Student: The target is a nonstructural protein from unclassified Microviridae: MKLNLYSIFDRKMNIYLTPFPARGEVDACRQISASFGDASMKQTPVGTNPGDFDLIHVGYFDDEMGDITKVMPLVIGNIAVIVGNSSSSTVPS

The starting minibinder is: SYSEEEVRRVLDFLADRVRRAGSSPEENPELADQLRANLALVLRIMLEELREFAERNAGDPAARAVADFVSRRLAQ

Predicted structure:
Amino acid sequence: MKLNLYSIFDRKMNIYLTPFPARGEVDACRQISASFGDASMKQTPVGTNPGDFDLIHVGYFDDEMGDITKVMPLVIGNIAVIVGNSSSSTVPS
Amino acid sequence: SYSEEEVRRVLDFLADRVRRAGSSPEENPELADQLRANLALVLRIMLEELREFAERNAGDPAARAVADFVSRRLAQ
Repeated sequence: MKLNLYSIFDRKMNIYLTPFPARGEVDACRQISASFGDASMKQTPVGTNPGDFDLIHVGYFDDEMGDITKVMPLVIGNIAVIVGNSSSSTVPS
Repeated sequence: SYSEEEVRRVLDFLADRVRRAGSSPEENPELADQLRANLALVLRIMLEELREFAERNAGDPAARAVADFVSRRLAQ
């Protein structure tokens, strides 16, 4: 199976954070939104200043062959926007 | 190095986002920011690939001139 690899890019420090696998863009966005539900996220740079960070598609990981293939990085969206869209849809009140 | 198909993947993604927005990027700040970030990244990557190719061929004075030119552009 070939999983997509995503990273989070820090616009201020100009660095990529440790990549993580996901089945696609929707799954990656859901994983990020879910992590913001964890109180410990509020103590991280991403949790504190999510507008400074972008979700980037950086490659693939083949879990049968152990291969990593890079792709030209693609900015999927800003972390603040991704989390904001998810928050507005999940609160019934 | 880089792949033309990878660049097309980025362009297709951005075109889809513009079509779905139904408005110009100038009127949609989030769309404009996404376009700007992706275009800057694509352009930078293409320049980096050319610089690396020219450096691998630095024994050729023409290739060295290309590498020097690209390095100055990336510093801007």

All structures and binding effects here are computed, not measured, and may be mistaken.

What does the binder mutation Q34Y do? Q34, in helix 2, hydrogen-bonds to the backbone of target I76.

Tutor: Predicted binding is greatly improved, and this mutant becomes the template. Y34 hydrogen-bonds to the backbone of target V75 and rests against V75 and G77. The ring probably adds nonpolar contact while preserving a backbone bond.

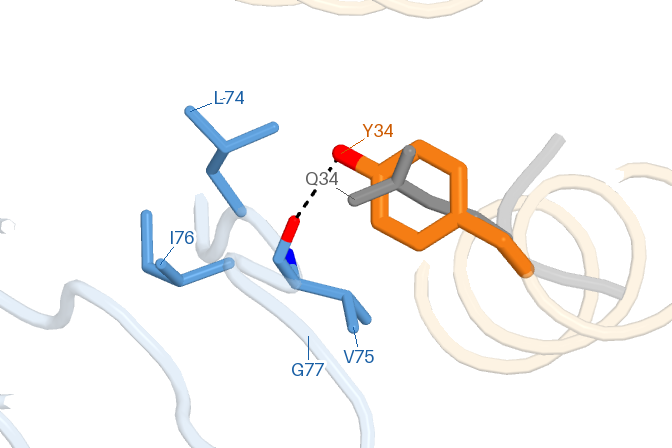
Q34Y near target V75, I76 and G77, with the old side chain gray, the new one orange and target residues blue. The close-ups each come from a single predicted structure, whose polar contacts are dashed; the text counts only contacts that most of the models share.

Student: And F13V, in helix 1? F13 lies against target E25 and L74.

Tutor: It reduces predicted binding, so the template stays. V13 reaches only L74, and binder R17 loses its bond to the backbone of target I76. The smaller side chain may loosen this version of the interface.

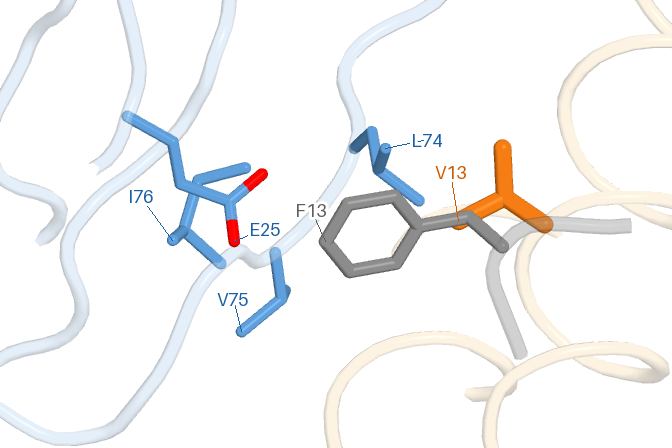
F13V near target E25 and L74.

Student: What about I45V, in helix 3, where isoleucine touches target P73?

Tutor: Predicted binding is reduced. Valine still touches P73, so the contacts don't explain the loss.

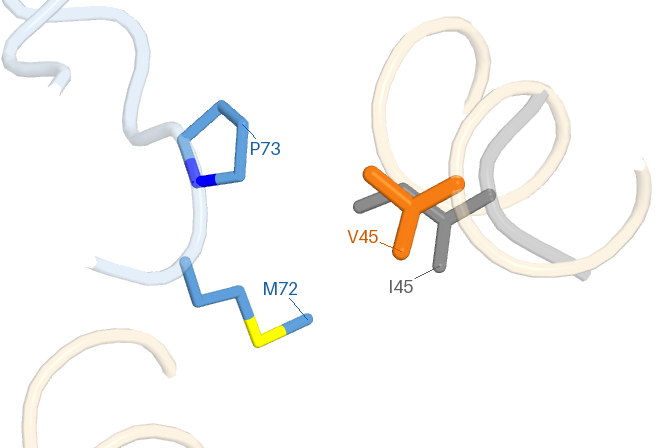
I45V near target M72 and P73.

Student: Next come E6D, L41W and V42I. E6 grazes target K70, V71 and M72, L41 nestles among target F9, I56, P73 and V75, and V42 brushes M72.

Tutor: Predicted binding falls sharply, and no reliable complex emerges. Tryptophan may be too bulky for leucine's hydrophobic site, though it isn't tested alone.

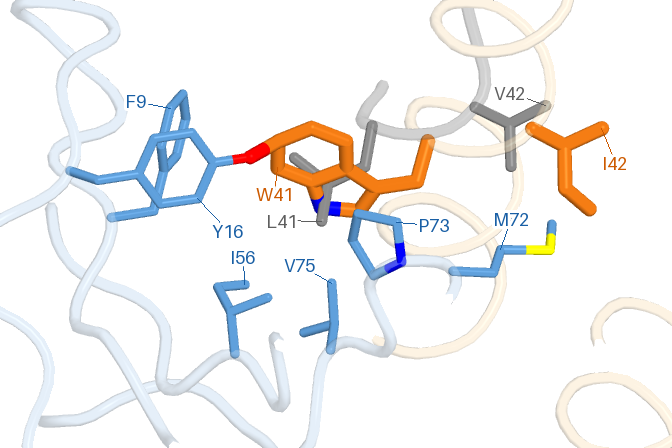
L41W and V42I near target F9, I56, M72, P73 and V75.

Student: How about E6D with N38Q and G59S? N38, in helix 2, touches target V75 and bonds to its backbone, while G59 is in a loop with no lasting target contact.

Tutor: This improves predicted binding and gives a new template. D6 contacts target V71 and M72, bonding to the M72 backbone. Q38 bonds to the backbones of target P73 and V75, and S59 stays off the interface. Glutamine's extra reach plausibly suits this exposed strand edge, but the credit can't be divided.

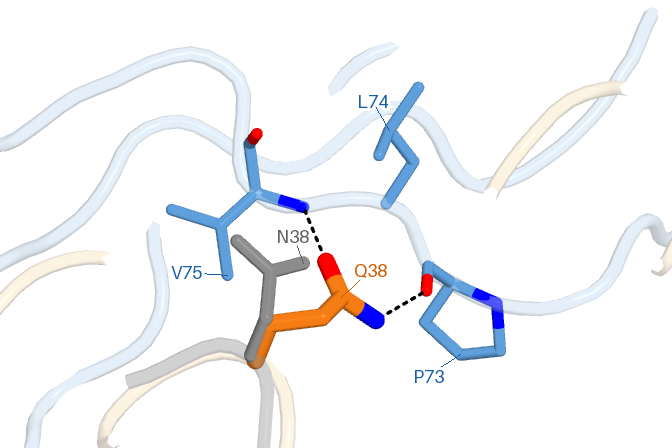
N38Q near target P73, L74 and V75.

Student: What if we make V10W, D33Q and Q38F? V10 touches target M72 and L74, D33 forms a salt bridge with target R11, and Q38 has those backbone bonds.

Tutor: Predicted binding is much reduced, and the binder can't be placed with confidence. Glutamine lacks the charge for a salt bridge, phenylalanine's ring can't replace the hydrogen bonds, and tryptophan may crowd the surface. Any could contribute.

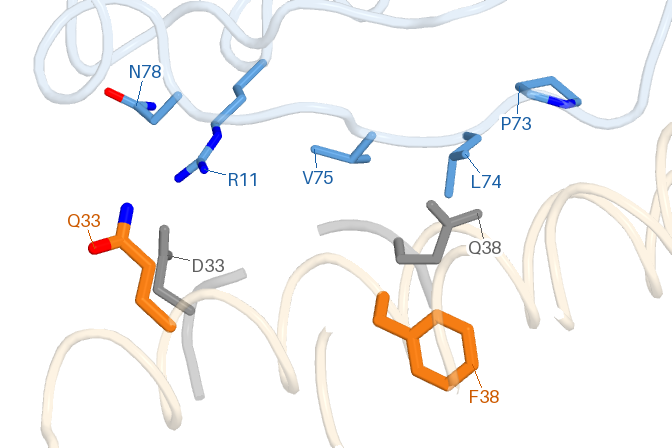
Q38F and D33Q overlaid on the template's pose, near target R11, P73 and V75.

Student: And Y2F, D6E and V7T? All three residues touch target M72. Y2 also meets target K70 and V71, while D6 meets V71 and bonds to the M72 backbone.

Tutor: A large drop in predicted binding follows, with no dependable pose. Earlier templates tolerate E6, so I suspect tyrosine's lost hydroxyl or the polar threonine beside M72.

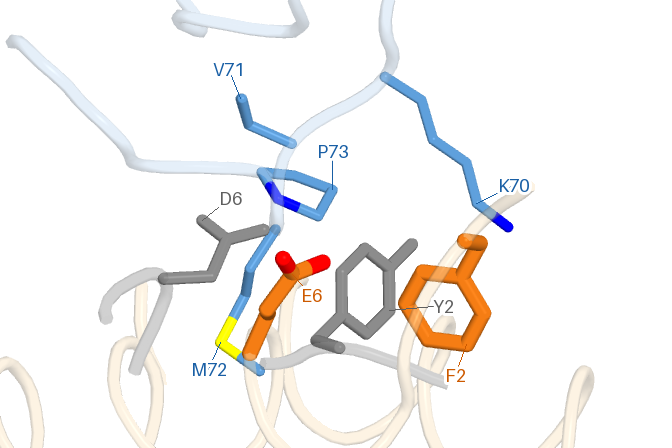
D6E and Y2F overlaid on the template's pose, near target K70, V71 and M72.

Student: What of V10A, F13M and E30N? V10 contacts target M72 and L74, F13 target E25, L74 and I76, and E30 target V81.

Tutor: Predicted binding is strongly reduced. N30 still meets V81, but A10 keeps only M72, M13 keeps only L74, and binder D6 loses its contacts. Thinner packing along helix 1 may be responsible.

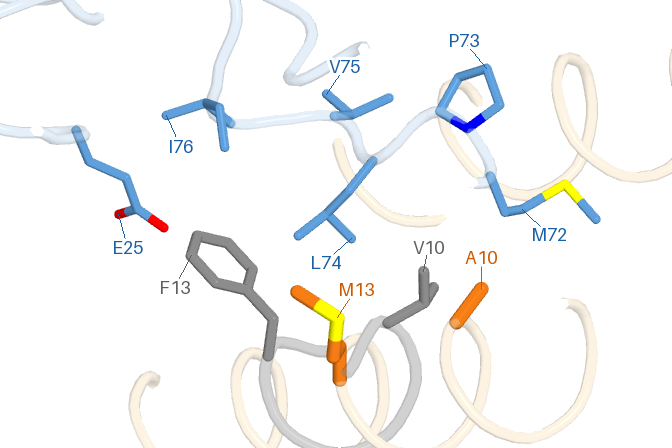
F13M and V10A near target E25, M72, L74 and I76.

Student: Now E30D, D33I and Q38P, all in helix 2, where the old residues hold target V81, R11 and the P73–V75 stretch, respectively.

Tutor: They cut predicted binding severely, leaving the pose uncertain. Isoleucine can't form the salt bridge, and proline lacks glutamine's amide and may distort the helix.

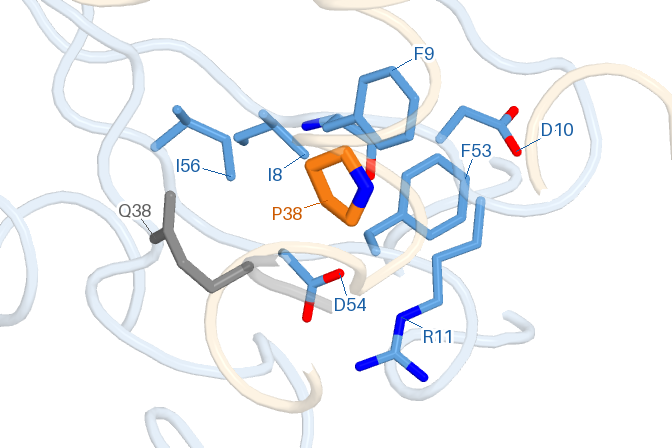
Q38P overlaid on the template's pose, with target F9, R11, D54 and I56.

Student: How do V7I, F13H and Y34L fare? V7 touches target M72, F13 target E25, L74 and I76, and Y34 touches target V75 and bonds to its backbone.

Tutor: Predicted binding is essentially unchanged, and we keep the template. I7, H13 and L34 still meet M72, L74 and V75, respectively, though the bond from position 34 and binder D6's contacts vanish. Covering V75 may matter more than that bond.

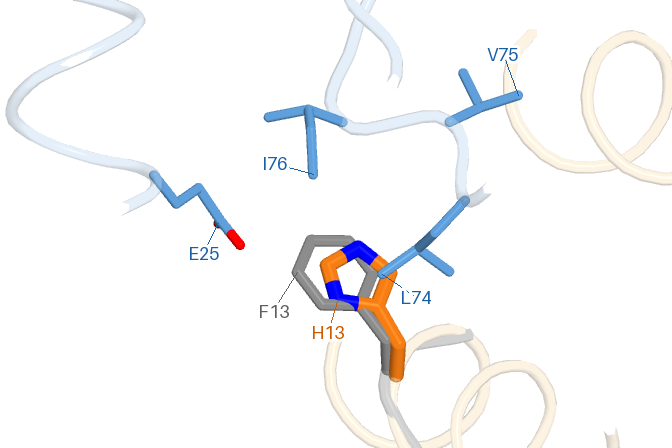
F13H near target E25, L74 and I76.

Student: Suppose F13V is combined with V18I and L43S. F13 has the same partners, while V18 in helix 1 and L43 in a loop have no persistent target contact.

Tutor: Predicted binding is improved, making this the template. V13 touches only target L74, and I18 and S43 remain off the interface. Binder L41 gains target P73, and binder V42 and M46 gain target M72, while some contacts elsewhere fade. F13V alone scores less well on an earlier template, so its effect probably depends on its surroundings.

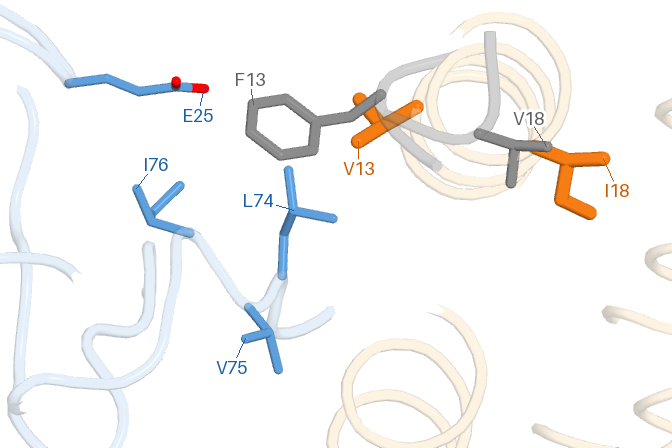
F13V and V18I, with target E25, L74 and I76.

Student: What about V10A, L41M and L50K? V10 touches target M72, L50 just grazes it, and L41 sits among target F9, I56, P73 and V75.

Tutor: Here predicted binding is greatly reduced, with no trustworthy pose. Alanine removes nonpolar bulk, methionine reshapes the packing, and lysine brings charge near M72. Their effects can't be separated.

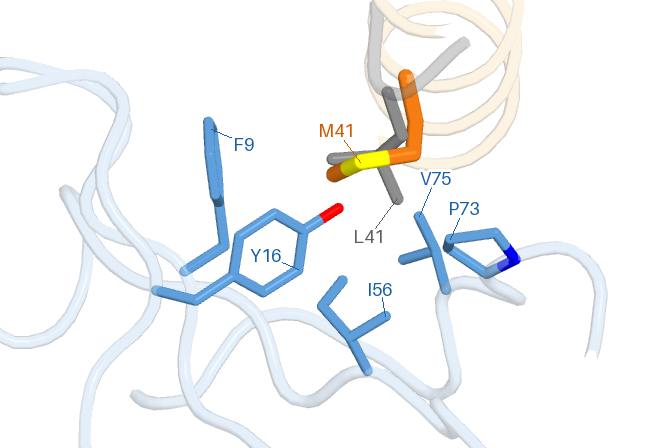
L41M near target F9, I56, P73 and V75.

Student: And R9M, Q38W and L41D? R9, in helix 1, bonds to target H57 and the M72 backbone, Q38 bonds to the target's strand edge, and L41 fills its hydrophobic site.

Tutor: Predicted binding drops steeply, and the binder adopts a different pose. M9 meets target C29 and I82, W38 meets target E25, V26, C29 and I76, and D41 has no stable partner. Losing polar anchors while putting charge into a hydrophobic site probably disfavors the original arrangement.

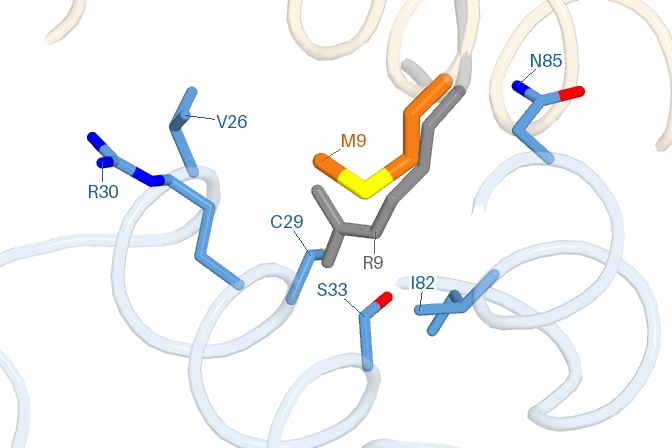
R9M with the old binder overlaid on the new pose, near target C29 and I82.

Student: What happens with L11A in helix 1, plus I45G and E49R in helix 3? None of these residues steadily contacts the target in this template.

Tutor: Predicted binding is improved, and the mutant becomes the template. The new residues make no steady contact either, but binder L50 now rests on target M72, while binder D6 loses target V71. The helices may settle differently, though the contacts explain little.

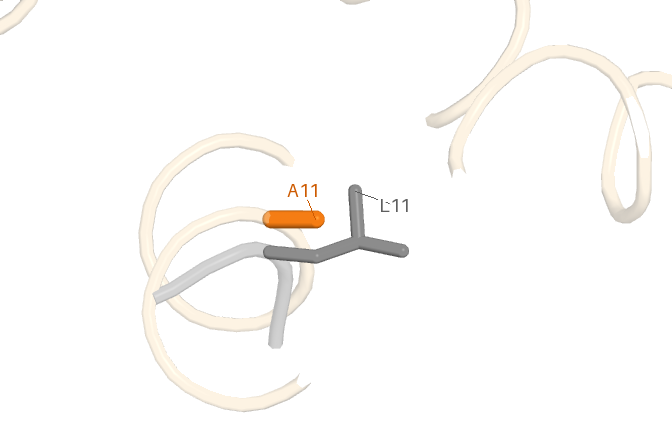
L11A, with no target residue close enough to draw.

Student: Then Y2W, D6N and A37R? Y2 lies along target K70 through P73 and hydrogen-bonds to K70. D6 skims target V71 and M72, and A37 skims target R11, D54 and V75.

Tutor: The result is reduced predicted binding. W2 keeps the packing without the K70 bond, and N6 bonds to the M72 backbone. R37 pairs with target D54 but approaches the positive R11, which loses its bridge to binder D33. Repulsion and lost bonds may outweigh the gains.

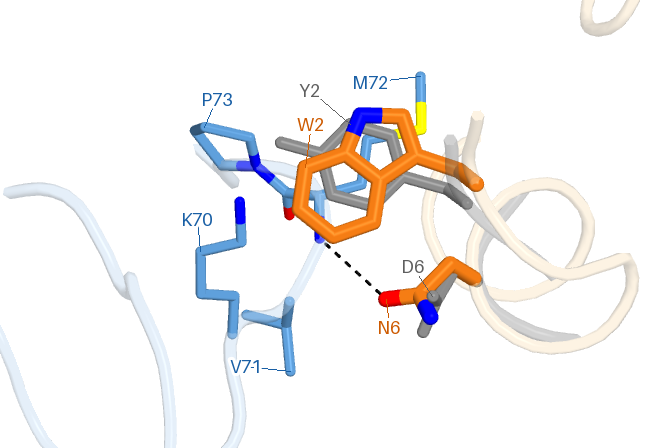
Y2W and D6N near target K70, V71, M72 and P73.

Student: What does R9L do alone? R9 bonds to target H57 and the M72 backbone, and leans on target L74.

Tutor: Predicted binding is greatly reduced, and no convincing complex forms. Leucine's side chain can't hydrogen-bond, so arginine's long reach and polar tip probably anchor helix 1.

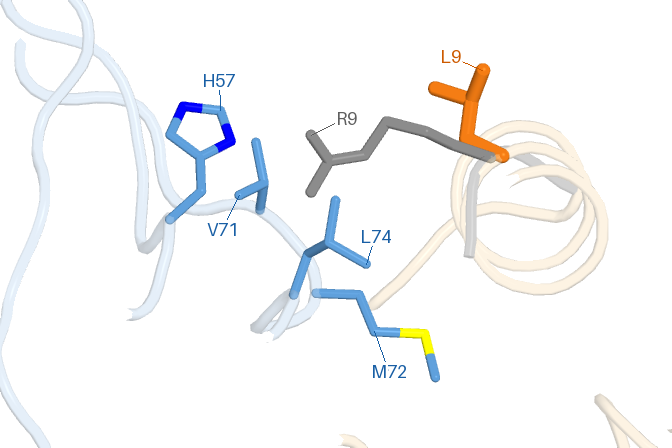
R9L overlaid on the template's pose, near target H57, M72 and L74.

Student: And R17L, further along that helix, where arginine bonds to the backbone of target I76?

Tutor: It causes a large loss of predicted binding, with no reliable placement. Leucine is shorter and uncharged, and likely removes an anchor on the strand.

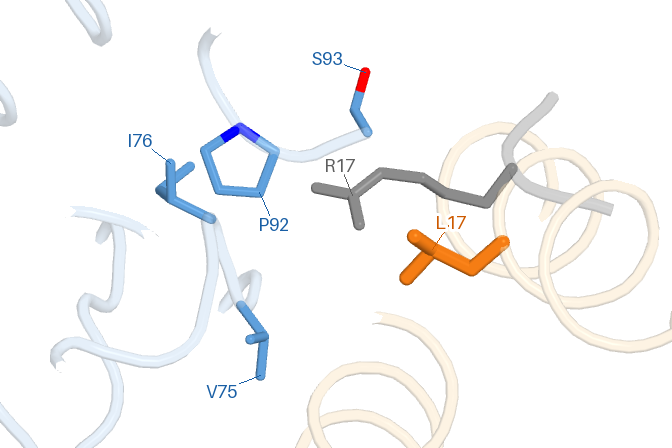
R17L overlaid on the template's pose, near target V75 and I76.

Student: Which design is best overall?

Tutor: The template carrying E6D, L11A, F13V, V18I, Q34Y, N38Q, L43S, I45G, E49R and G59S, whose predicted binding is greatly improved over the start.

Its sequence is: SYSEEDVRRVADVLADRIRRAGSSPEENPELADYLRAQLALVSRGMLERLREFAERNASDPAARAVADFVSRRLAQ

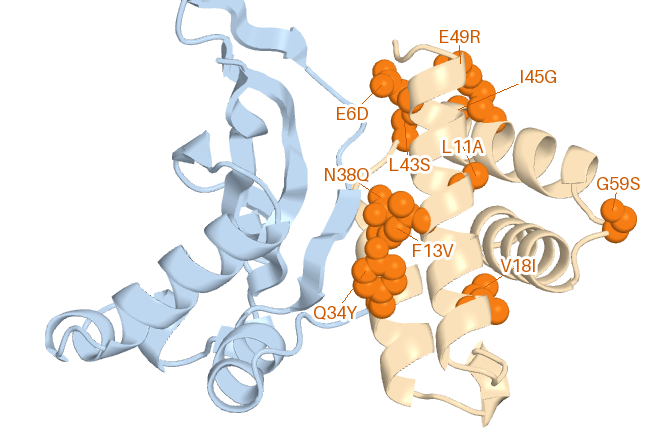
The final complex, with the target pale blue, the binder pale orange and mutated side chains as orange spheres.

Student: So what does this target want from a binder?

Tutor: The predictions favor hydrogen bonds and nonpolar cover along target K70 through I76. Single mutations give the clearest support: binder R9 reaching target H57 and the M72 backbone, R17 reaching the I76 backbone, and Y34 covering V75.

Combined mutations suggest keeping binder Q38 for the strand edge, L41 for the site around target F9 and I56, an acidic residue at 33 opposite target R11, and Y2 beside target K70. Nonpolar binder residues at 10, 42, 46 and 50 surround target M72, while position 13 can cover L74 with a ring or, in the right setting, valine.

The predictions argue against leucine in place of either anchoring arginine and, less firmly, against bulk or charge at 41, proline or aromatics at 38, and positive charge beside target R11.